The target was the bacillithiol system redox-active protein YtxJ from Bacillaceae.

Target sequence: MIKLISSEREWEELIQEQTTFFVLKHSLTCPISSNAKREYERFSEKSETPCYLLHVQEARQLSNLIQTKYKVRHESPQALCFKQKKAVWHASHHNITEKALQNVVKEL

Starting nanobody, numbered sequentially along the chain: EVQLVESGGGLVQPGGSLRLSCTASGMKYERYLIGWYRQAPGNQRELAATIFSLGNTDYADSVKGRFTISRDKNTVYLQMNSLKPEDTAVYYCHLVVIIGALNYTEYWGQGTQVTVSS

A model of the two together, with the target as the first chain:
């Protein structure tokens, strides 16, 4: 199940509680995002790795924090994988596929 | 049963100003984005400006500093200053209602023409 996060406080709790997780940055104003959302949803239904989502327009401060703290240029849609408090993988736009996400889990 | 009614379009000289309004009737939700997309002839529809119900705004680079979006209850306004011929387009009110992480609904207005011509 995909869980919504919106705030820096929710992020800090997540980082402390989860060793490995995915997050999708999803834009509500970008028409391309629906394919990435569908791919991510399919992945999340089959994966034991926790899956999170933020809406960029609602969670702008959190989205910016992810870019600045972890040095990953912001894009939307963008999927990231975190392991042990570090961003270890990311992909954007049409590169966000169920297969790509599955391959990340395989290499953890 | 959300309906979007736009007004305020028209013909204006370069350098002039227009103010668009969009009223969302039947609006019962607290978490939403409302704003404006525009489509010039031969182009894809593109974001001009949007405002989240809790105040965050986004603008296309092409309108920053010239356009200002604001909201009063269920009416959103787009103040368009220093208008250029390239701002000529049909402007569509756009509403996104956020229900959950995977659930949101989009609504579009019928559009209002803005023409900037000398």

All structures and changes in binding described here were predicted by computation, and none was measured experimentally.

The first mutant, N56L in CDR2, ranked lower than its parent, the starting nanobody. N56 had hydrogen-bonded to the backbone of target Q57 and rested against target R60. Leucine is similar in size but has no amide, so loss of the hydrogen bond was a likely cause, although the mutant could not be placed reliably on the target.

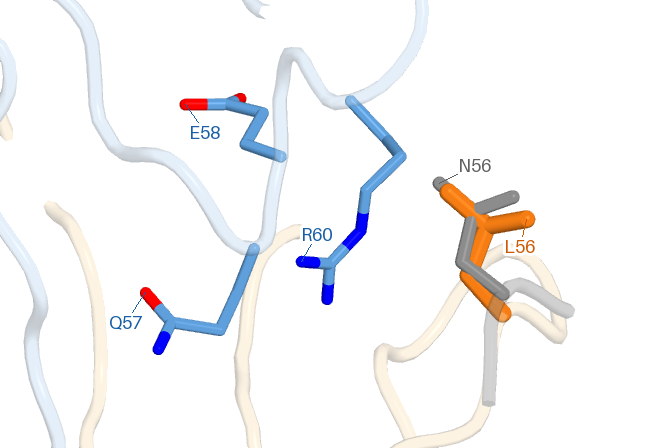
N56L beside target Q57, E58 and R60, with the old side chain in gray, the new one in orange and target residues in blue. Throughout, dashed lines are the polar contacts of just the one model drawn; the text goes by what most predictions agree on, which may be fewer bonds.

L102F, in CDR3, was disfavored by the calculation. The leucine had lain against target I2, K37 and E41, where it could meet the hydrocarbon portions of the charged side chains. A broad, rigid ring may have fitted this surface less well, but its position remained uncertain.

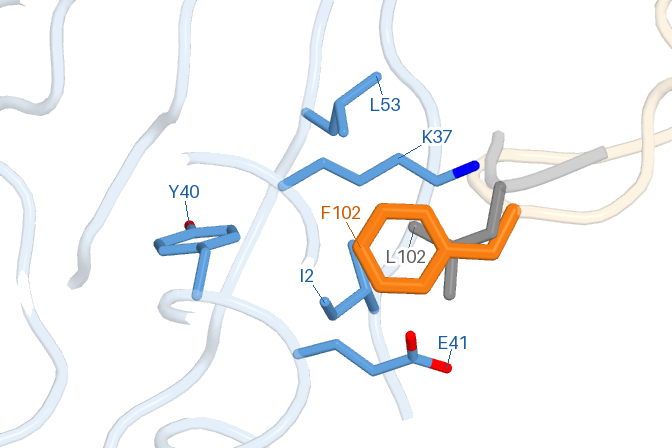
L102F among target I2, K37, Y40, E41 and L53.

The CDR3 edit E106H left the ranking essentially unchanged and was not kept. E106 had no persistent contact with the target, so there was no evident interaction to lose. The modelled complex was too uncertain to show what the histidine did.

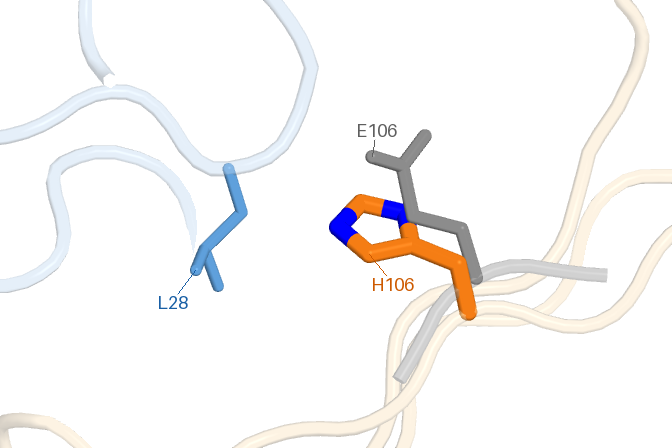
E106H shown with target L28.

For G100Q, also in CDR3, the predicted effect was negative. G100 had only grazed target H55, and the mutant gave no dependable binding geometry, so contacts did not explain the result. Glycine may have allowed a loop conformation that was harder for glutamine to adopt.

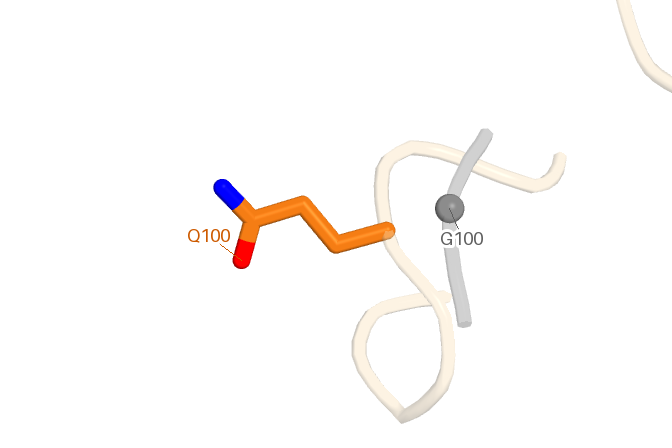
G100Q, with no target residue near enough to be drawn.

The CDR2 mutant D58G ranked about level with the parent, which was retained. Removing the carboxylate eliminated a salt bridge to target R60, while binder Y104 gained a contact with target K37. Either the bridge contributed little, as is common for ion pairs exposed to water, or the new contact offset its loss.

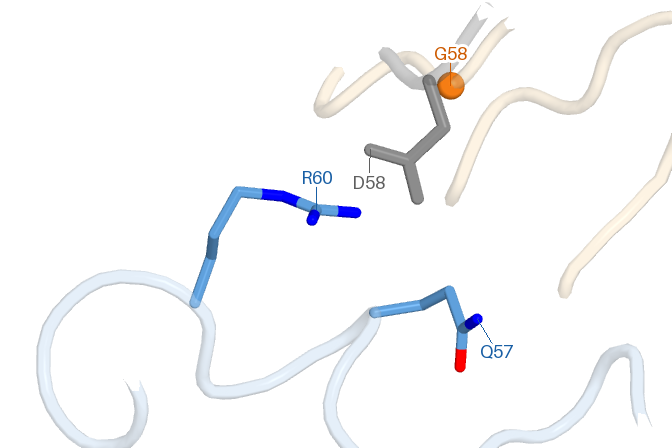
D58G beside target Q57 and R60.

H94Q, at the base of CDR3, made no appreciable difference to the prediction and was set aside. Neither histidine nor glutamine engaged the target consistently. A hydrogen bond from binder framework residue Y37 to the backbone of target T29 disappeared, which suggested that this bond was not decisive in the starting design.

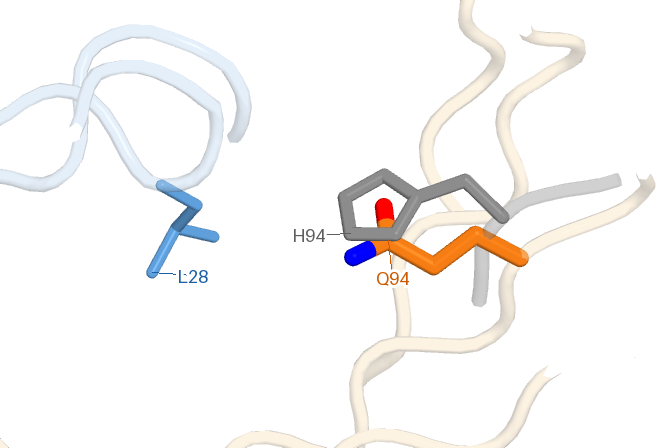
H94Q shown with target L28.

Made together in CDR3, I98G and Y104S were expected to hurt binding. Both original side chains had packed against target L28, and the much smaller replacements yielded no well-defined complex. Stripping nonpolar surface from around that leucine was a plausible cause, though the cost could not be assigned to either edit alone.

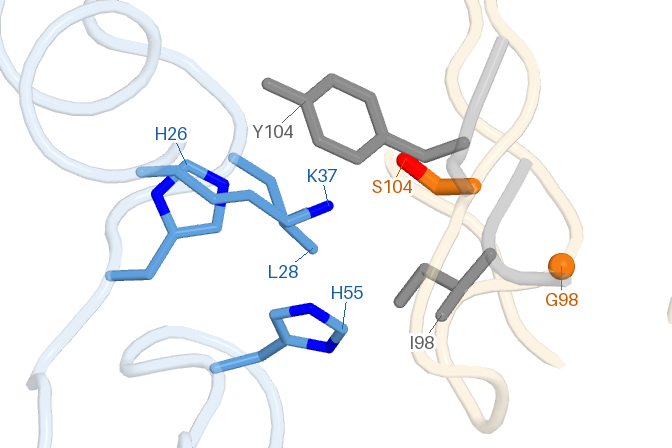
I98G and Y104S with target H26, L28, K37 and H55.

With N56K, the nanobody fell below the parent in the ranking. The short amide that had bonded to the backbone of target Q57 gave way to a long cationic chain, which target R60 might repel. No trustworthy geometry was available to confirm this, but the similar result with leucine pointed to a shared cause in the loss of the amide.

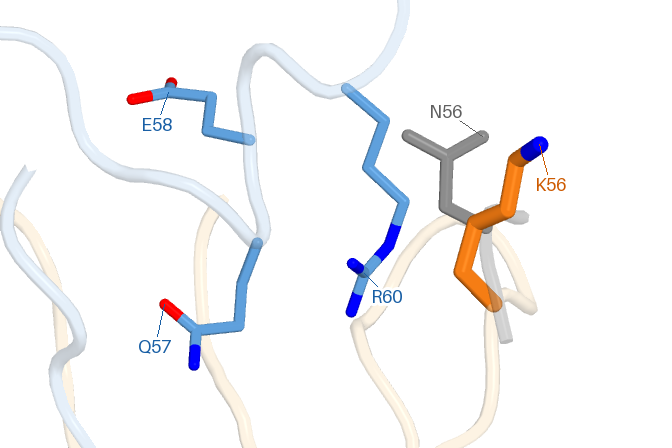
N56K near target Q57, E58 and R60.

R31T in CDR1 was combined with L102N in CDR3, and the calculation disfavored the pair. R31 had formed a salt bridge with target E58, and L102 had contacted target I2, K37 and E41. Threonine lacks the charge for the former role and asparagine the nonpolar surface for the latter. Either could have been responsible, and the mutant's binding mode was unresolved.

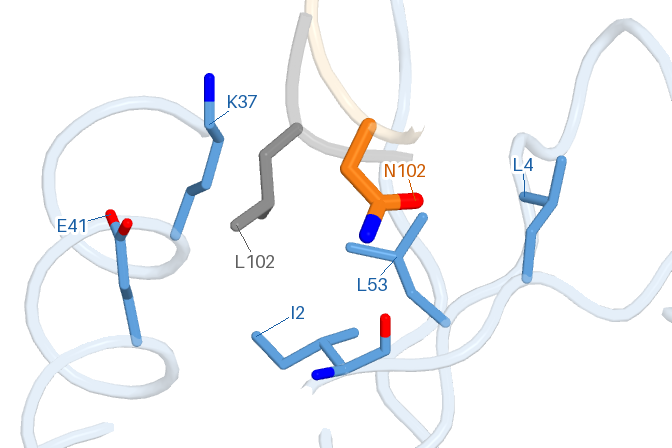
L102N laid onto the parent's pose, with target I2, L4, K37, E41 and L53.

The CDR3 double mutant carrying I98Y and Y104F ranked lower. Both positions had bordered target L28, and both kept large side chains, yet no convincing arrangement on the target emerged. The ring at 98 may have been the wrong shape, or the hydroxyl at 104 may have mattered; the pair did not separate these possibilities.

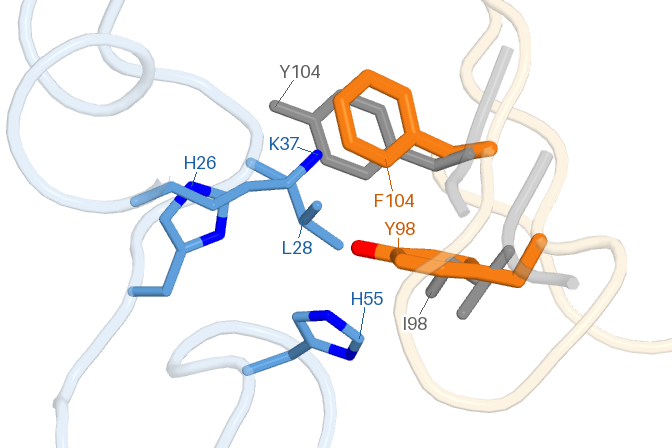
I98Y and Y104F laid onto the parent's pose, with target H26, L28, K37 and H55.

A101V, in CDR3, was favored by the calculation and became the new parent. Alanine had touched target L4 and made a backbone hydrogen bond to target H55. Valine preserved both and also reached target I2, K3 and L53, apparently filling a largely hydrophobic patch that a methyl group had left partly uncovered. Elsewhere, binder Y104 gained a hydrogen bond to target H26 and contact with target K37, while binder L33 lost contact with target L28.

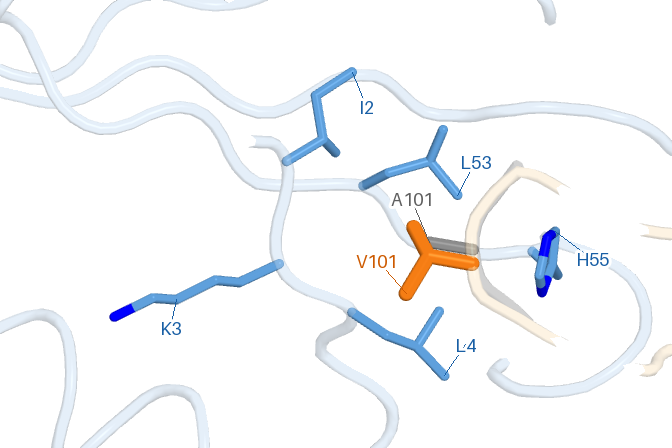
A101V among target I2, K3, L4, L53 and H55.

The predicted effect of T50Y, in CDR2, was strongly negative. Threonine had made only glancing contact with target T29, and the tyrosine mutant had no reliable placement. A light contact need not imply spare room, and the large ring probably crowded the target loop.

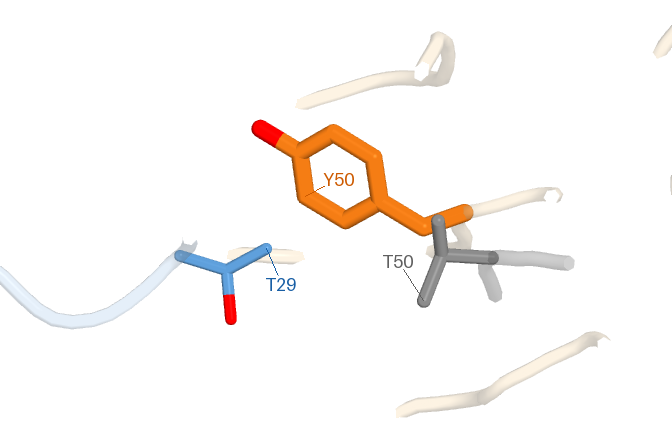
T50Y beside target T29.

L54N, another CDR2 edit, ranked far higher and was carried forward with A101V. Leucine had found no lasting partner on the target, whereas asparagine hydrogen-bonded to the backbone of target E58. Binder N56 gained a bond to the same residue's backbone, and binder L33 and F52 both came into contact with target L28. The short amide seemed to suit the accessible main chain of this loop and to help seat the neighboring side chains.

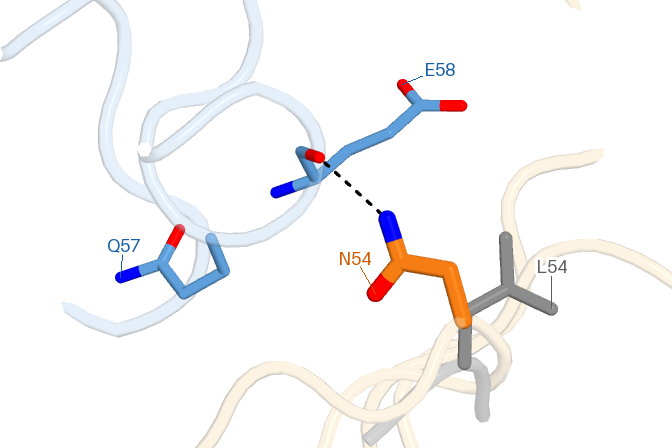
L54N beside target Q57 and E58.

In CDR1, L33F was expected to hurt binding substantially. L33 had fitted against target L28 and Q57, and with phenylalanine the complex was no longer predicted with confidence. Since both side chains are hydrophobic, the difficulty more likely lay in the ring's size and flat shape.

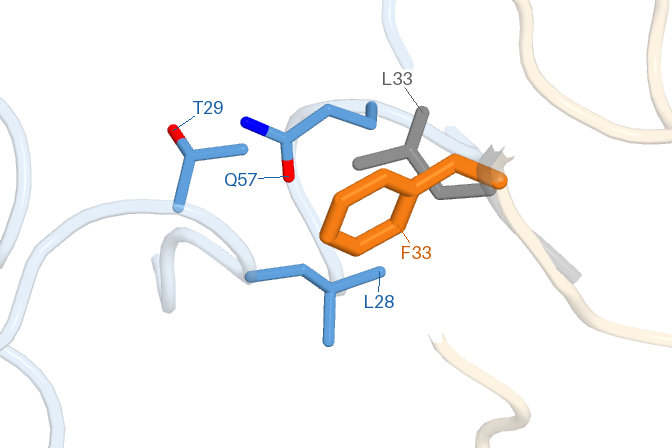
L33F laid onto the parent's pose, with target L28, T29 and Q57.

E106H was tried again, now on the parent carrying L54N and A101V, and the predicted effect was neutral. Histidine brushed target L28, where glutamate had made no regular contact. So marginal an interaction apparently added little, and the parent stayed as it was.

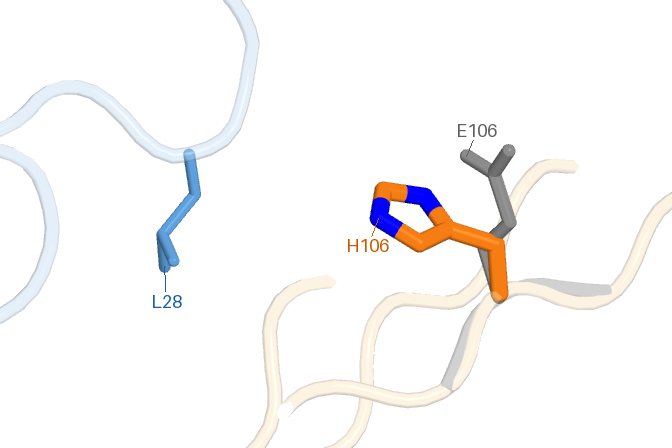
E106H in the L54N and A101V background, with target L28.

Pairing Y104E with E106H in CDR3 gave a mutant that ranked higher, and both edits passed into the parent. Y104 had lain against target H26, L28, K37 and H55, with a hydrogen bond to H55 in that model. Glutamate instead hydrogen-bonded to H26 and formed a salt bridge with K37, while binder H106 only skimmed L28. Contacts seen in earlier models also returned: binder V96 with target L28, and binder V101 with target K3 and, through a backbone hydrogen bond, H55.

Because E106H alone had been neutral on the same parent, the gain probably came from matching a carboxylate to the target's histidine and lysine. Y104E was not tested alone, however, so cooperation between the edits remained possible.

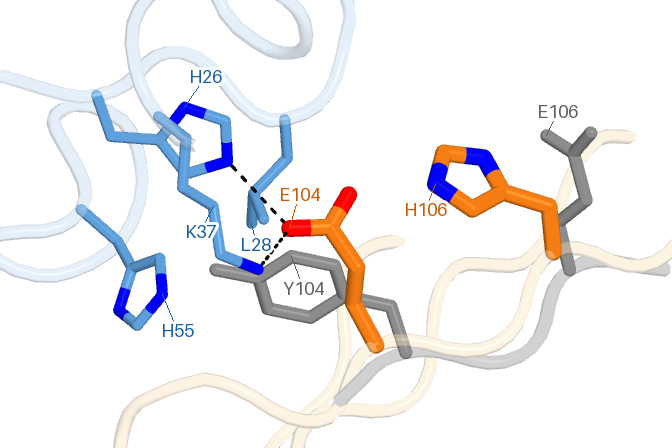
Y104E and E106H with target H26, L28, K37 and H55.

The combination of N56Y in CDR2 and L102R in CDR3 was heavily disfavored by the calculation. N56 had bonded to the backbone of target Q57 and E58, and L102 had rested on target K37 and E41, with a backbone hydrogen bond to K37. Tyrosine was unlikely to reproduce the compact amide's geometry, and arginine brought a positive charge near K37, even with E41 available as a partner. The mutant's placement was uncertain, and neither edit could be singled out.

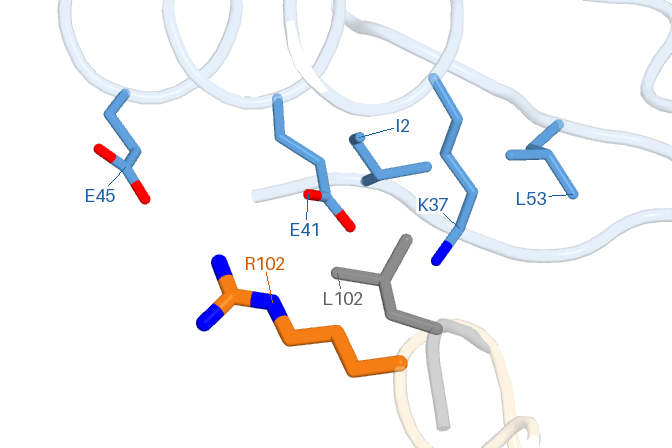
L102R among target I2, K37, E41, E45 and L53.

V96Y, in CDR3, ranked far lower than the parent. Tyrosine still touched target L28, as valine had, but the surrounding interface shifted. Binder Y37 lost its bond to the backbone of target T29, binder I98 lost contact with target H55, and binder V101 lost contact with target K3. New hydrogen bonds, from binder D58 to target Q57 and a backbone bond between binder V101 and target K37, evidently did not compensate. The larger ring may have displaced its neighbors.

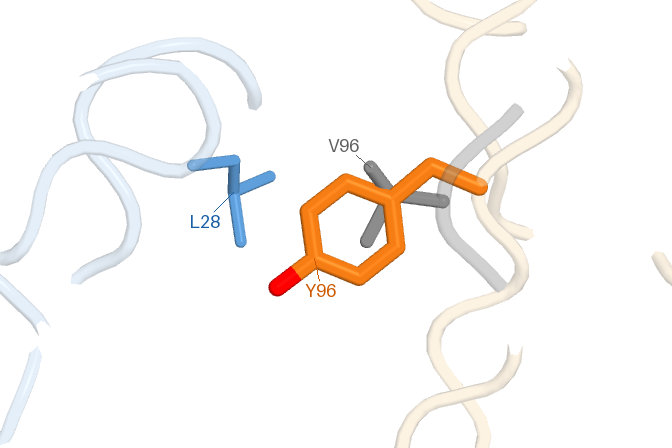
V96Y beside target L28.

The best design overall carried L54N, A101V, Y104E and E106H. It ranked far higher than the starting nanobody, and its interface was predicted with confidence.

Final sequence: EVQLVESGGGLVQPGGSLRLSCTASGMKYERYLIGWYRQAPGNQRELAATIFSNGNTDYADSVKGRFTISRDKNTVYLQMNSLKPEDTAVYYCHLVVIIGVLNETHYWGQGTQVTVSS

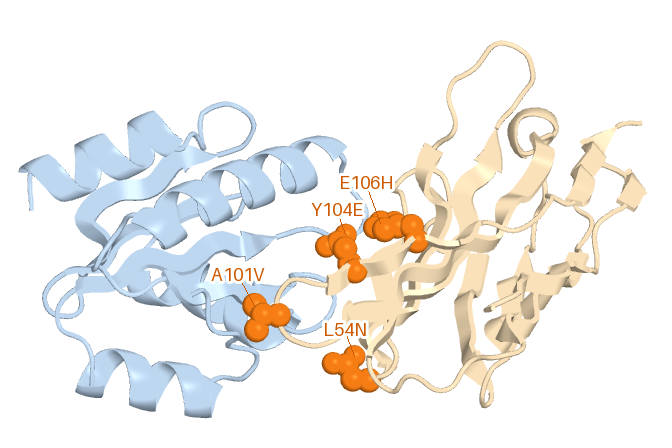
The whole final complex, with the target in pale blue, the binder in pale orange and the side chains that differ from the start as orange spheres.

Taken together, the predictions favored a binder that surrounded target L28 with closely fitting nonpolar side chains, supplied by L33, F52, V96 and I98. Valine at binder position 101 covered target I2, K3 and L4 more fully than alanine while keeping the backbone hydrogen bond to H55. At position 102, leucine against target K37 and E41 was preferred to phenylalanine, and polar replacements appeared only in double mutants that ranked lower.

The polar parts of the site were best matched by short amides at binder positions 54 and 56, directed at the backbone of target Q57 and E58, and by glutamate at 104, tested alongside H106, facing target H26 and K37. Binder R31 retained its salt bridge with target E58, though its contribution was never isolated. The bridge from binder D58 to target R60 and the bond from binder Y37 to target T29 also persisted, but each had been lost from the starting design without a clear predicted cost.

The calculations argued against replacing binder G100 or N56, and against shrinking positions 98 and 104 together. Above all, they disfavored new aromatic bulk at binder positions 33, 50 and 96, where leucine, threonine and valine appeared better sized for the space around target L28 and T29.